Ranked variants of a nanobody designed against a bacterial DUF1508 domain-containing protein

The starting design was a 122-residue nanobody (VHH) that sat against a loop-rich surface of a bacterial DUF1508 domain-containing protein. All structures and effects on binding were computed, and none was measured. Residues are numbered sequentially along each chain, not by an antibody scheme.

Target sequence: MKYYVNKESDKRGDHEVHKEICFWLPDPNNRIALGECANAHEAVRKAKEYYSTADGCYHCCPEAHTH

Starting design: QVQLVESGGGLVQAGGSLRLSCAASGRTFSIYVVAWFRRAPGKEREFVAAINWRGGSSYYTDSVKGRFTISRDHAKNTVSLQMNSLRPEDTAVYYCAAREEGLSTGENRYSWGQGTRVTVSA

Predicted starting complex, target first:
Amino acid sequence: MKYYVNKESDKRGDHEVHKEICFWLPDPNNRIALGECANAHEAVRKAKEYYSTADGCYHCCPEAHTH
Amino acid sequence: QVQLVESGGGLVQAGGSLRLSCAASGRTFSIYVVAWFRRAPGKEREFVAAINWRGGSSYYTDSVKGRFTISRDHAKNTVSLQMNSLRPEDTAVYYCAAREEGLSTGENRYSWGQGTRVTVSA
């Protein structure tokens, strides 16, 4: 499954991680490709290389959502 | 822009089944994801299910997994939500929504239908 991280933070300072099919996937200019990941936890680990506050999207990555 | 029209809502007994349909028209070539949302009386709208328009990948909120199935038909430009094992807590107005890709910066990429009412009686 391909994953992306939002370049923009939310109100809490979190950069959300999304599956490629997420309804709320950022526009191409506002997302970084994380590539193929086995699960959302792997995707968040990769996203933290870009943003230490990376977190799973509540809707498409609930198992990795902490805030 | 994309126009969406939902149909298939109604009254059904708990344990029953219902199939919702969402017909898309207009700029359908740019549709990326189609989703179903629902709003119960006095509550905020919540996500139910989504499907990638071209690839057919789908995902669901936990409370409907194993009971609801989202599908699409490119020939008819429709997305369907098959709802089985319905419960009273599934009572809501169900909305179809589409997200487009490849639009100019600043264009509204989200389109919403008018909603279709589903009532599940105990």
């Amino acid at each position: 499954m391909k994953y992306y991280v939002n370049k923009e933070s939310d109100k809490r300072g979190d950069h959300e991680v999304h599956k490629e099919i997420c309804f709320w996937l950022p526009d191409p200019n506002n997302r970084i490709a994380l590539g193929e990941c086995a699960n959302a936890h792997e995707a968040v680990r990769k996203a933290k290389e870009y943003y230490s506050t990376a977190d799973g999207c509540y809707h498409c990555c609930p198992e990795a959502h902490t805030h | 822009q994309v126009q969406l029209v939902e149909s298939g809502g109604g009254l059904v007994q708990a344990g029953g089944s219902l199939r919702l349909s969402c017909a898309a028209s207009g700029r359908t070539f740019s549709i990326y994801v189609v989703a179903w949302f629902r709003r119960a009386p006095g509550k905020e709208r919540e996500f139910v299910a989504a499907i990638n328009w071209r690839g057919g990948s789908s995902y669901y909120t936990d409370s409907v997994k194993g009971r609801f199935t989202i599908s699409r038909d490119h020939a008819k430009n429709t997305v369907s939500l098959q709802m089985n094992s319905l419960r009273p807590e599934d009572t809501a107005v169900y909305y179809c929504a589409a997200r487009e890709e490849g639009l100019s910066t600043g264009e509204n990429r989200y389109s919403w239908g008018q909603g279709t009412r589903v009532t599940v009686s105990a």

The interface centred on target Phe23, which was surrounded by binder Val33, Ala35, Phe37, Ala97, Arg99 and Tyr110. The binder's framework residues Phe37 and Phe47 lay against target Trp24, CDR2 covered target Ile21, and CDR3 formed salt bridges with target Asp27 and Arg31. Each candidate was made from, and compared with, the best design so far, termed the template.

(1) S57I+G102S changed a CDR2 serine that grazed target Ile21 and a CDR3 glycine with no lasting target contact. The candidate ranked far higher and became the template. Ile57 packed against target Met1 and Ile21, while Ser102 stayed out of contact. Binder Tyr59, Arg99 and Asn108 gained hydrogen bonds to the target backbone, although binder Tyr32 lost its bond to target Glu20 and Arg99 its polar links to target Leu25 and Asp27. Added hydrophobic packing may explain the gain, but the mutations were not tested separately.

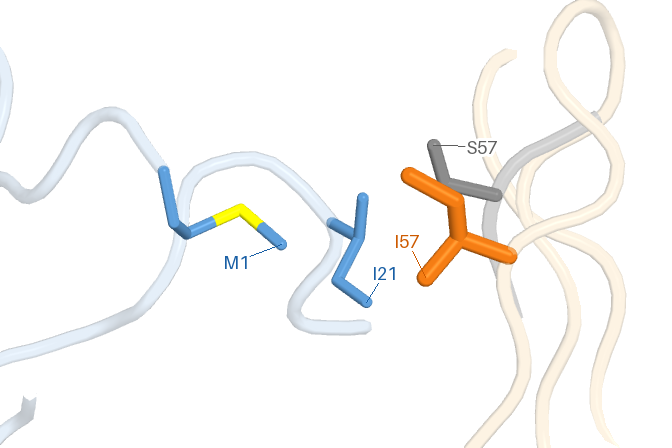
S57I beside target Met1 and Ile21, with the old side chain in gray, the new one in orange and target residues in blue. These views use one predicted model apiece and draw its polar contacts as dashes; the text goes by what most predictions agree on, which may be fewer bonds.

(2) N108W replaced a CDR3 asparagine that hydrogen-bonded to target Asp27 and the backbone of target Leu25. It was predicted to be strongly deleterious. The tryptophan packed along target Leu25, Pro26 and Asp27 and still made backbone hydrogen bonds, but binder Tyr59 lost its bond to target Ile21. The bulky ring may have shifted the binder's seating.

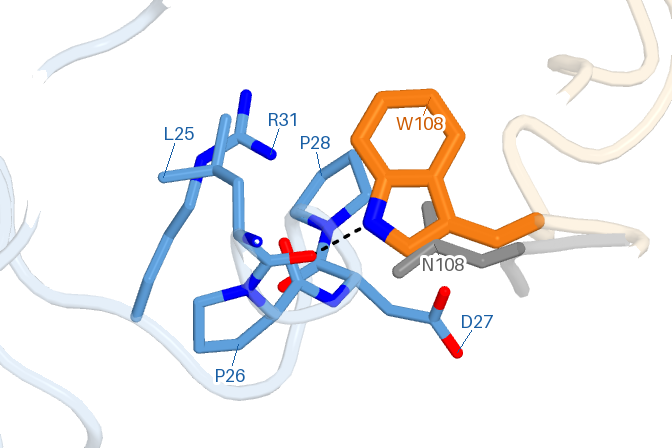
N108W with target Leu25, Pro26, Asp27, Pro28 and Arg31.

(3) Y59L+A98W altered CDR2 and CDR3. Tyr59 had hydrogen-bonded to the target backbone at Ile21 and Phe23 and packed against target Ile21, Cys22 and Cys60, whereas Ala98 only brushed Phe23. The candidate ranked far lower, and its position on the target could not be modelled reliably. Loss of the tyrosine, crowding by the tryptophan, or both could have been responsible.

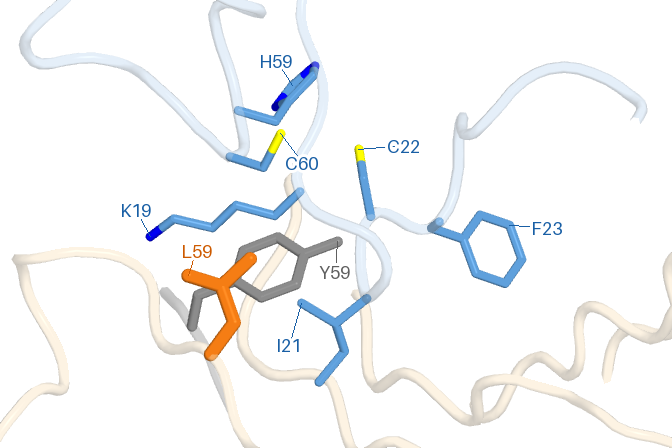
Y59L with target Lys19, Ile21, Cys22, Phe23, His59 and Cys60.

(4) Y110D put a carboxylate in place of a CDR3 tyrosine that lay against target Phe23 and hydrogen-bonded to its backbone. This variant was predicted to bind much worse, and no dependable bound arrangement emerged. A short, charged side chain was probably a poor partner for the target's phenyl ring.

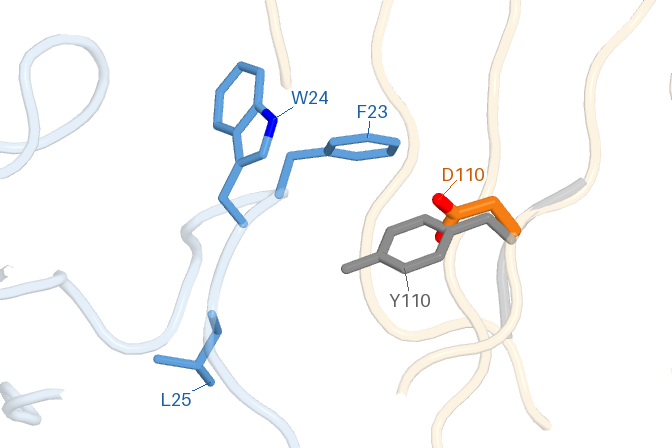
Y110D overlaid on the template's pose, with target Phe23, Trp24 and Leu25.

(5) Y59H exchanged the tyrosine bonded to the backbone of target Ile21 and Phe23 for a smaller polar ring. It ranked lower. The new histidine still touched target Ile21 and Cys60, but bonded instead to the backbone of the target's own His59. Binder Trp112 gained contact with target Phe23, while binder Tyr110 lost its hydrogen bond there. Histidine appeared to be only a partial substitute, perhaps because of its shorter reach.

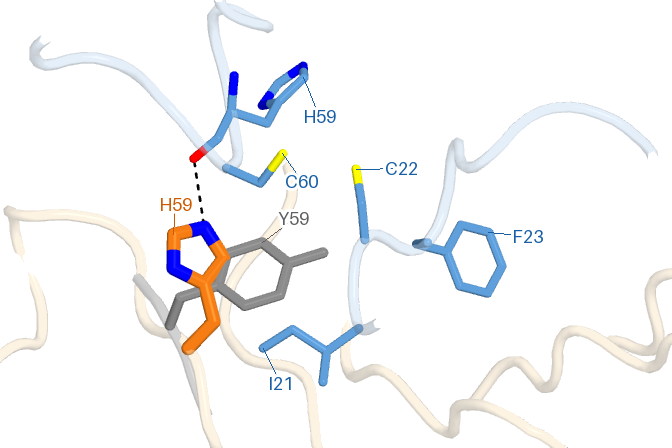
Y59H with target Ile21, Cys22, Phe23, His59 and Cys60.

(6) G106K+Y110V replaced a CDR3 glycine that skimmed target Asp27, Pro28 and Asn29, together with the tyrosine on target Phe23. The pair was predicted to be very harmful. The binder's placement was uncertain, leaving no new contacts to interpret. Removing the tyrosine was a plausible cause, though the lysine may have contributed.

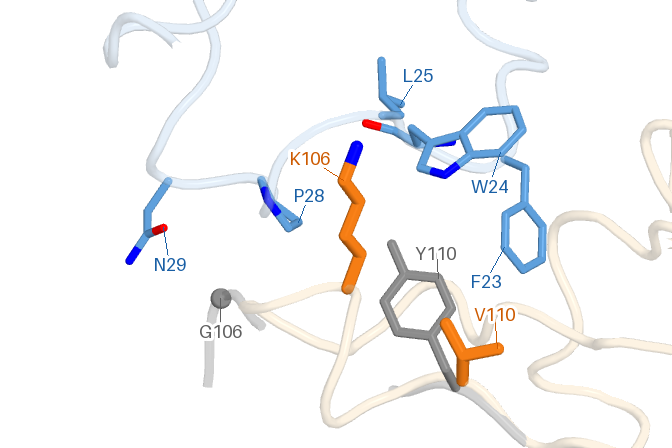
G106K+Y110V overlaid on the template's pose, with target Phe23, Trp24, Leu25, Pro28 and Asn29.

(7) Y110I substituted a branched aliphatic residue for the tyrosine that held target Phe23 by packing and hydrogen bonding. The candidate ranked far below the template and gave no reliable model of the complex. Hydrophobicity alone seemed insufficient at this position.

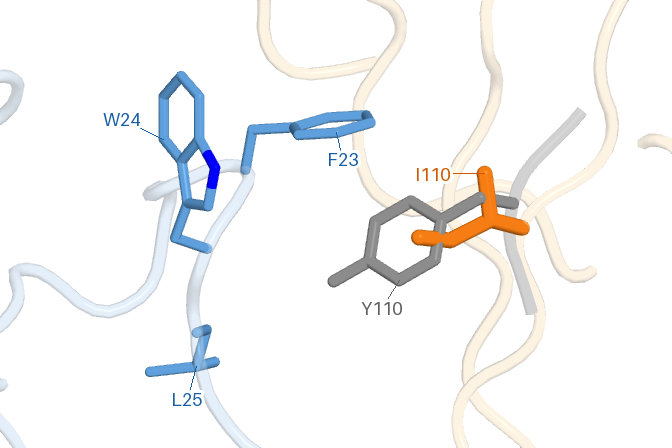
Y110I with target Phe23, Trp24 and Leu25.

(8) N52D gave a negative charge, with little change of shape, to a CDR2 residue resting on target Ile21. The mutation was predicted to be beneficial and was carried forward. Asp52 kept that contact. Binder Arg99 traded a backbone hydrogen bond at target Phe23 for one at Glu20 and no longer lay near the like-charged target Arg31, while binder Tyr59 lost contact with target Cys22. The benefit may therefore have been indirect, through better placement of the binder's arginine.

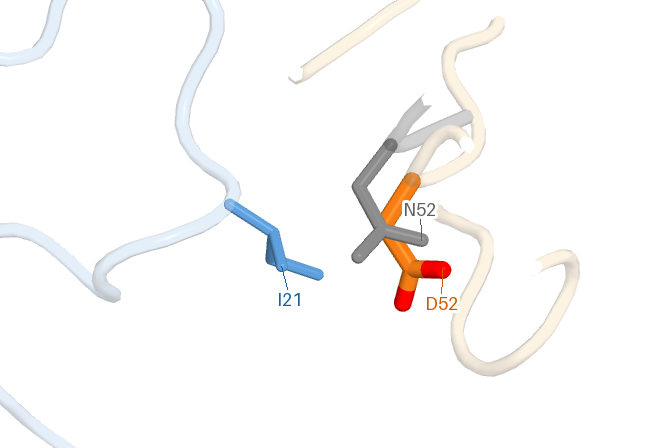
N52D with target Ile21.

(9) Y110V, now made alone, removed the ring and hydroxyl that engaged target Phe23. The candidate was predicted to bind far worse. Valine still touched Phe23 but made no bond to its backbone, and the backbone bonds of binder Arg99 moved from target Glu20 and Cys22 to Phe23 and Leu25. As with aspartate and isoleucine, the likely deficit was tyrosine's combination of a broad ring and a distant hydrogen-bonding group.

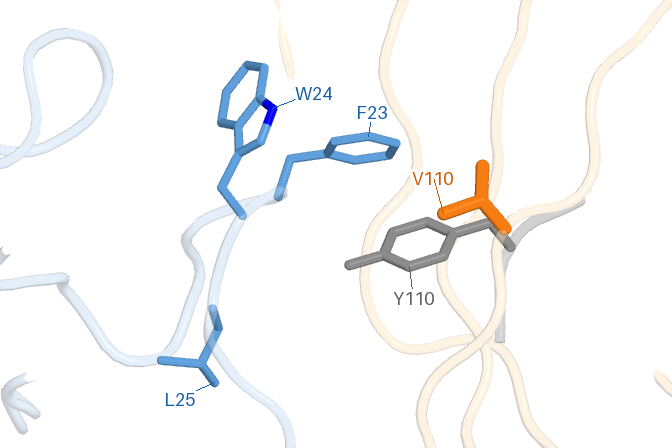
Y110V with target Phe23, Trp24 and Leu25.

(10) N108S shortened the asparagine that bonded to target Leu25 and Asp27. This was predicted to be harmful. Serine preserved the hydrogen bonds to Asp27 but not the one to the Leu25 backbone. It may have been too small to offer any packing in return.

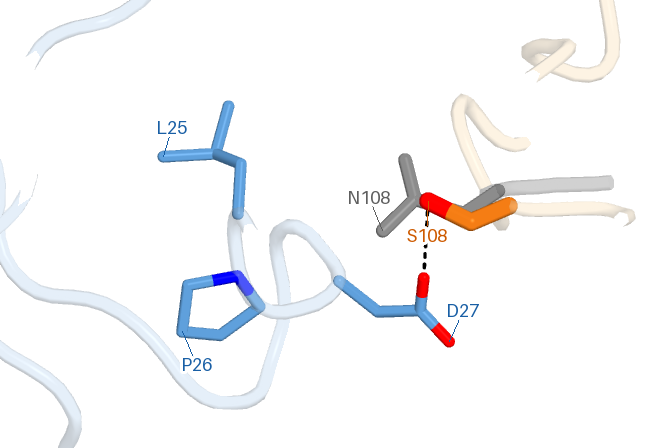
N108S with target Leu25, Pro26 and Asp27.

(11) E100W placed a large aromatic residue at a CDR3 position with no persistent target contact. The change was predicted to be neutral, and the template was retained. The tryptophan did not engage the target either, which probably explains the tolerance.

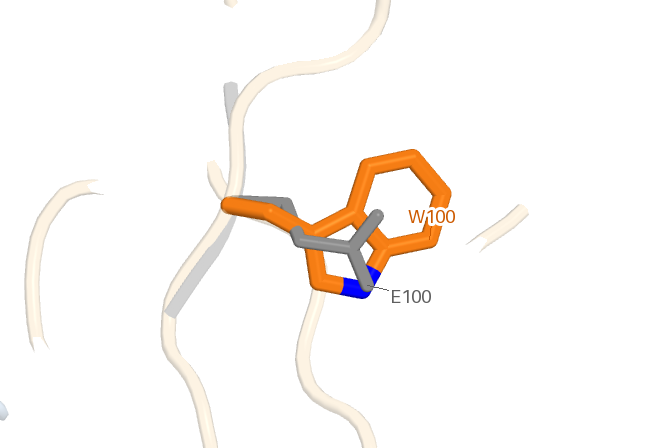
E100W, with no target residue near enough to be drawn.

(12) A98L+R99Q changed adjacent CDR3 residues. Ala98 had lightly touched target Phe23, while Arg99 packed against target Phe23 and Leu25 and bonded to the target backbone at Glu20 and Cys22. The candidate ranked much lower. Leu98 remained marginal, and Gln99 kept only the packing on Phe23. The lost arginine contacts offered the simplest explanation, although an effect of the leucine could not be excluded.

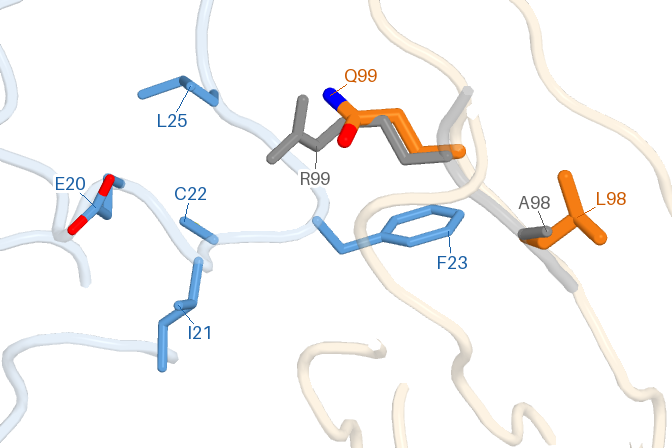
A98L+R99Q with target Glu20, Ile21, Cys22, Phe23 and Leu25.

(13) Y59F removed only the hydroxyl from the tyrosine that bonded to target Ile21 and Phe23 and packed against target Ile21, His59 and Cys60. It was predicted to be highly deleterious. Phenylalanine still contacted Ile21 and Cys60 but made no backbone hydrogen bonds, and binder Val33 lost its packing on Ile21. Together with the milder penalty for histidine on an earlier template, this suggested that the position needed a ring able to hydrogen-bond.

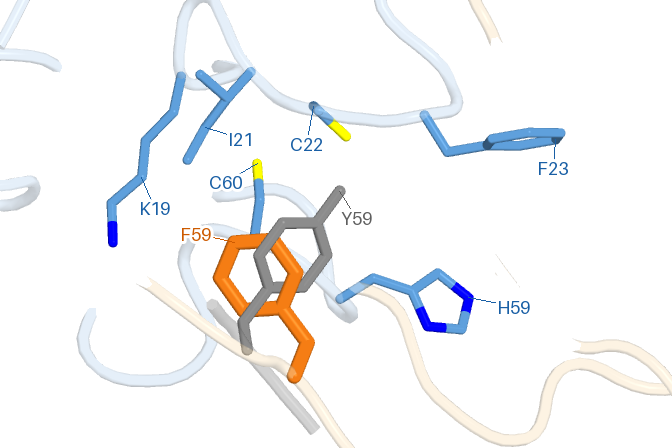
Y59F with target Lys19, Ile21, Cys22, Phe23, His59 and Cys60.

(14) N108V introduced a small nonpolar side chain where asparagine bonded to target Leu25 and Asp27. The mutation was predicted to be harmless but brought no gain and was not kept. Valine lost those bonds and packed against Asp27, while binder Arg99 switched its backbone bonding from target Glu20 and Cys22 to Leu25. The asparagine's bonds thus appeared replaceable when other contacts compensated.

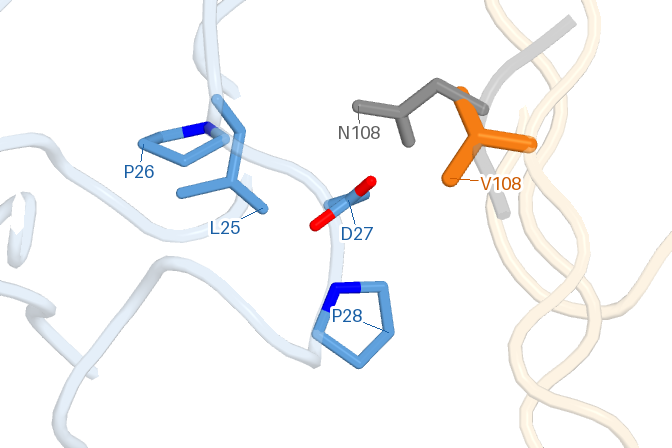
N108V with target Leu25, Pro26, Asp27 and Pro28.

(15) R99F replaced the arginine that lay across target Phe23 and Leu25 and reached the target backbone at Glu20 and Cys22. Predicted binding was far worse. Phenylalanine preserved the packing without the hydrogen bonds, and binder Tyr59 lost contact with target Cys60. This implied that arginine's polar tip mattered in addition to its aliphatic stem.

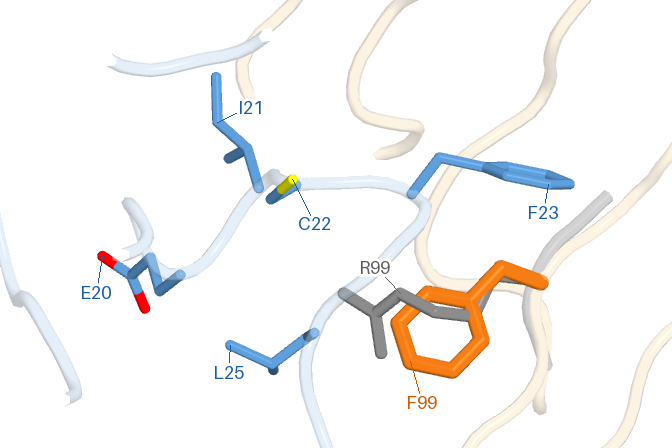
R99F with target Glu20, Ile21, Cys22, Phe23 and Leu25.

(16) V33L+Y59V enlarged a CDR1 valine that contacted target Ile21 and Phe23 and replaced the tyrosine bonded to their backbone. The combination ranked far lower. Leu33 kept the same partners, but Val59 touched only Ile21, and binder Tyr110 lost its hydrogen bond to Phe23. The other variants at binder position 59 made the tyrosine's loss a likely contributor, while the effect of V33L remained unresolved.

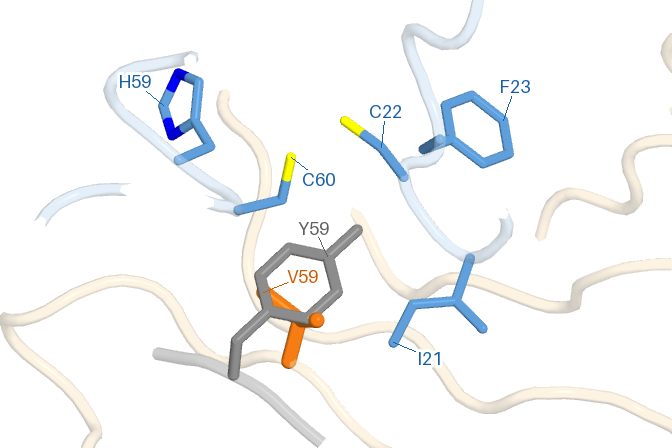
Y59V with target Ile21, Cys22, Phe23, His59 and Cys60.

(17) Y32N changed a CDR1 tyrosine that had no stable target contact in the template. The candidate ranked higher and became the new template. Asn32 made no stable contact either, so the interface contacts did not explain the gain.

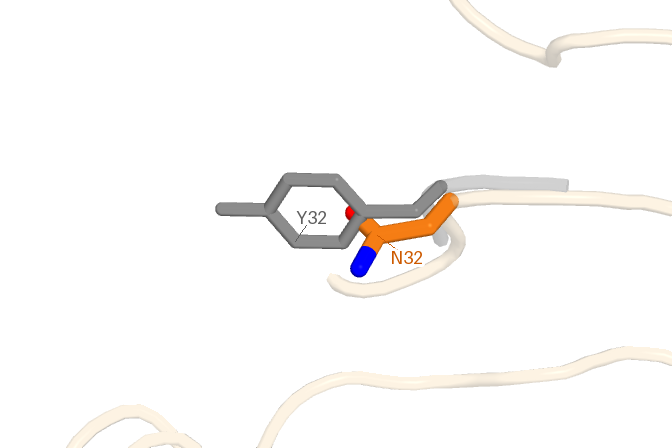
Y32N, with no target residue close enough to be shown.

(18) I57S+N108R restored serine where isoleucine packed against target Ile21 and replaced the asparagine bonded to target Leu25 and Asp27. Together they were predicted to be strongly deleterious. Ser57 scarcely reached Ile21. Arg108 formed a salt bridge with Asp27 and bonded to the target backbone at Trp24 and Leu25, but binder Arg99 lost its bond to target Glu20. Reduced packing at position 57, excess bulk at 108, or both may have outweighed the new contacts.

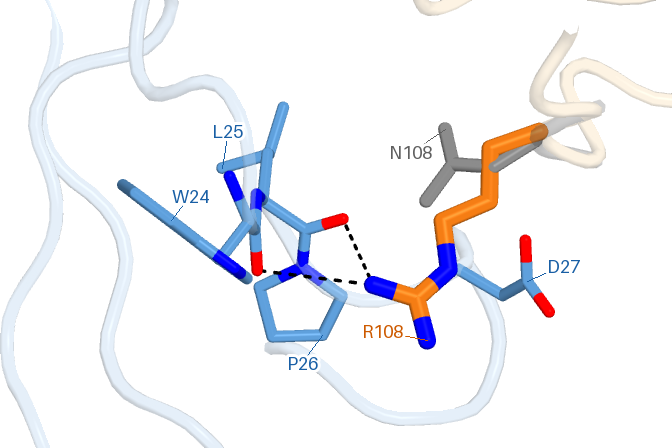
N108R with target Trp24, Leu25, Pro26 and Asp27.

(19) I57F+Y110V changed the isoleucine on target Ile21 and the tyrosine on target Phe23. This candidate was predicted to bind much worse. Phe57 contacted target Met1 instead of Ile21, and Val110 again touched Phe23 without a hydrogen bond. Because Y110V alone had carried a large penalty, little could be inferred about I57F.

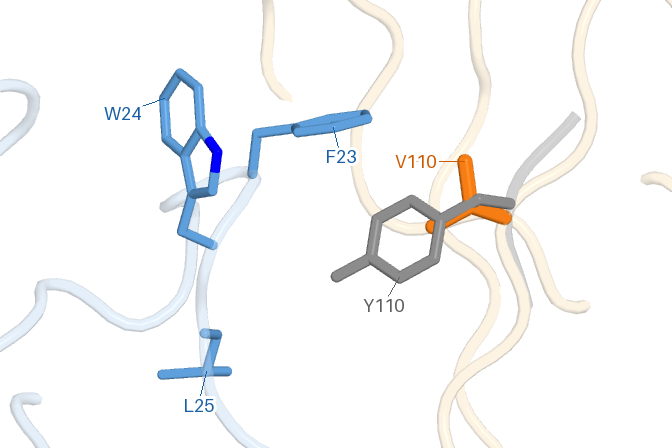
Y110V with target Phe23, Trp24 and Leu25.

The best design overall carried Y32N+N52D+S57I+G102S. It ranked far higher than the starting design, and its interface was predicted with confidence.

Final design: QVQLVESGGGLVQAGGSLRLSCAASGRTFSINVVAWFRRAPGKEREFVAAIDWRGGISYYTDSVKGRFTISRDHAKNTVSLQMNSLRPEDTAVYYCAAREESLSTGENRYSWGQGTRVTVSA

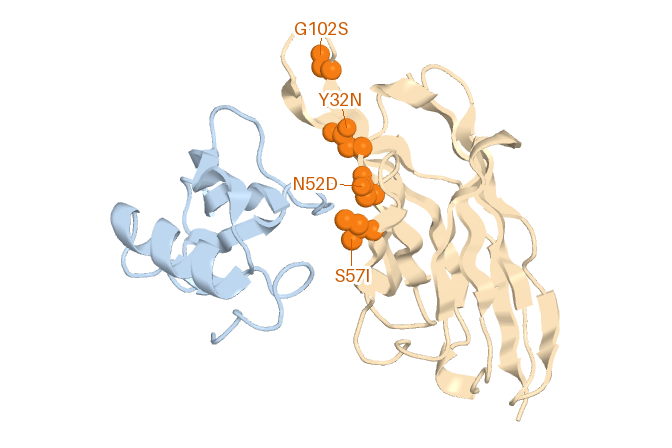
The final complex, with the target in pale blue, the binder in pale orange and side chains that differ from the start as orange spheres.

The predictions favored a binder that enclosed the target's hydrophobic Ile21, Phe23, Trp24 and Leu25 while hydrogen-bonding to the backbone of the same loop. Binder Tyr59, Arg99 and Tyr110 each did both jobs, and every candidate that replaced one ranked lower. The preferred side chains were therefore hydroxyl-bearing rings at 59 and 110 and a long hydrogen-bond donor at 99. Binder Val33, Ala35, Phe37, Phe47 and Ala97 supplied the surrounding nonpolar surface, though none was varied alone.

Near target Ile21, the predictions favored aspartate over asparagine at binder position 52 and, on the evidence of paired mutations only, isoleucine at 57. Near target Asp27, binder position 108 accepted asparagine or valine, whereas serine and especially tryptophan were disfavored. Outside the steady contacts, asparagine was preferred to tyrosine at binder position 32, and position 100 tolerated tryptophan. The main changes to avoid, according to the predictions, were purely hydrophobic replacements at 59, 99 or 110 and added bulk at 108, even when it created new contacts.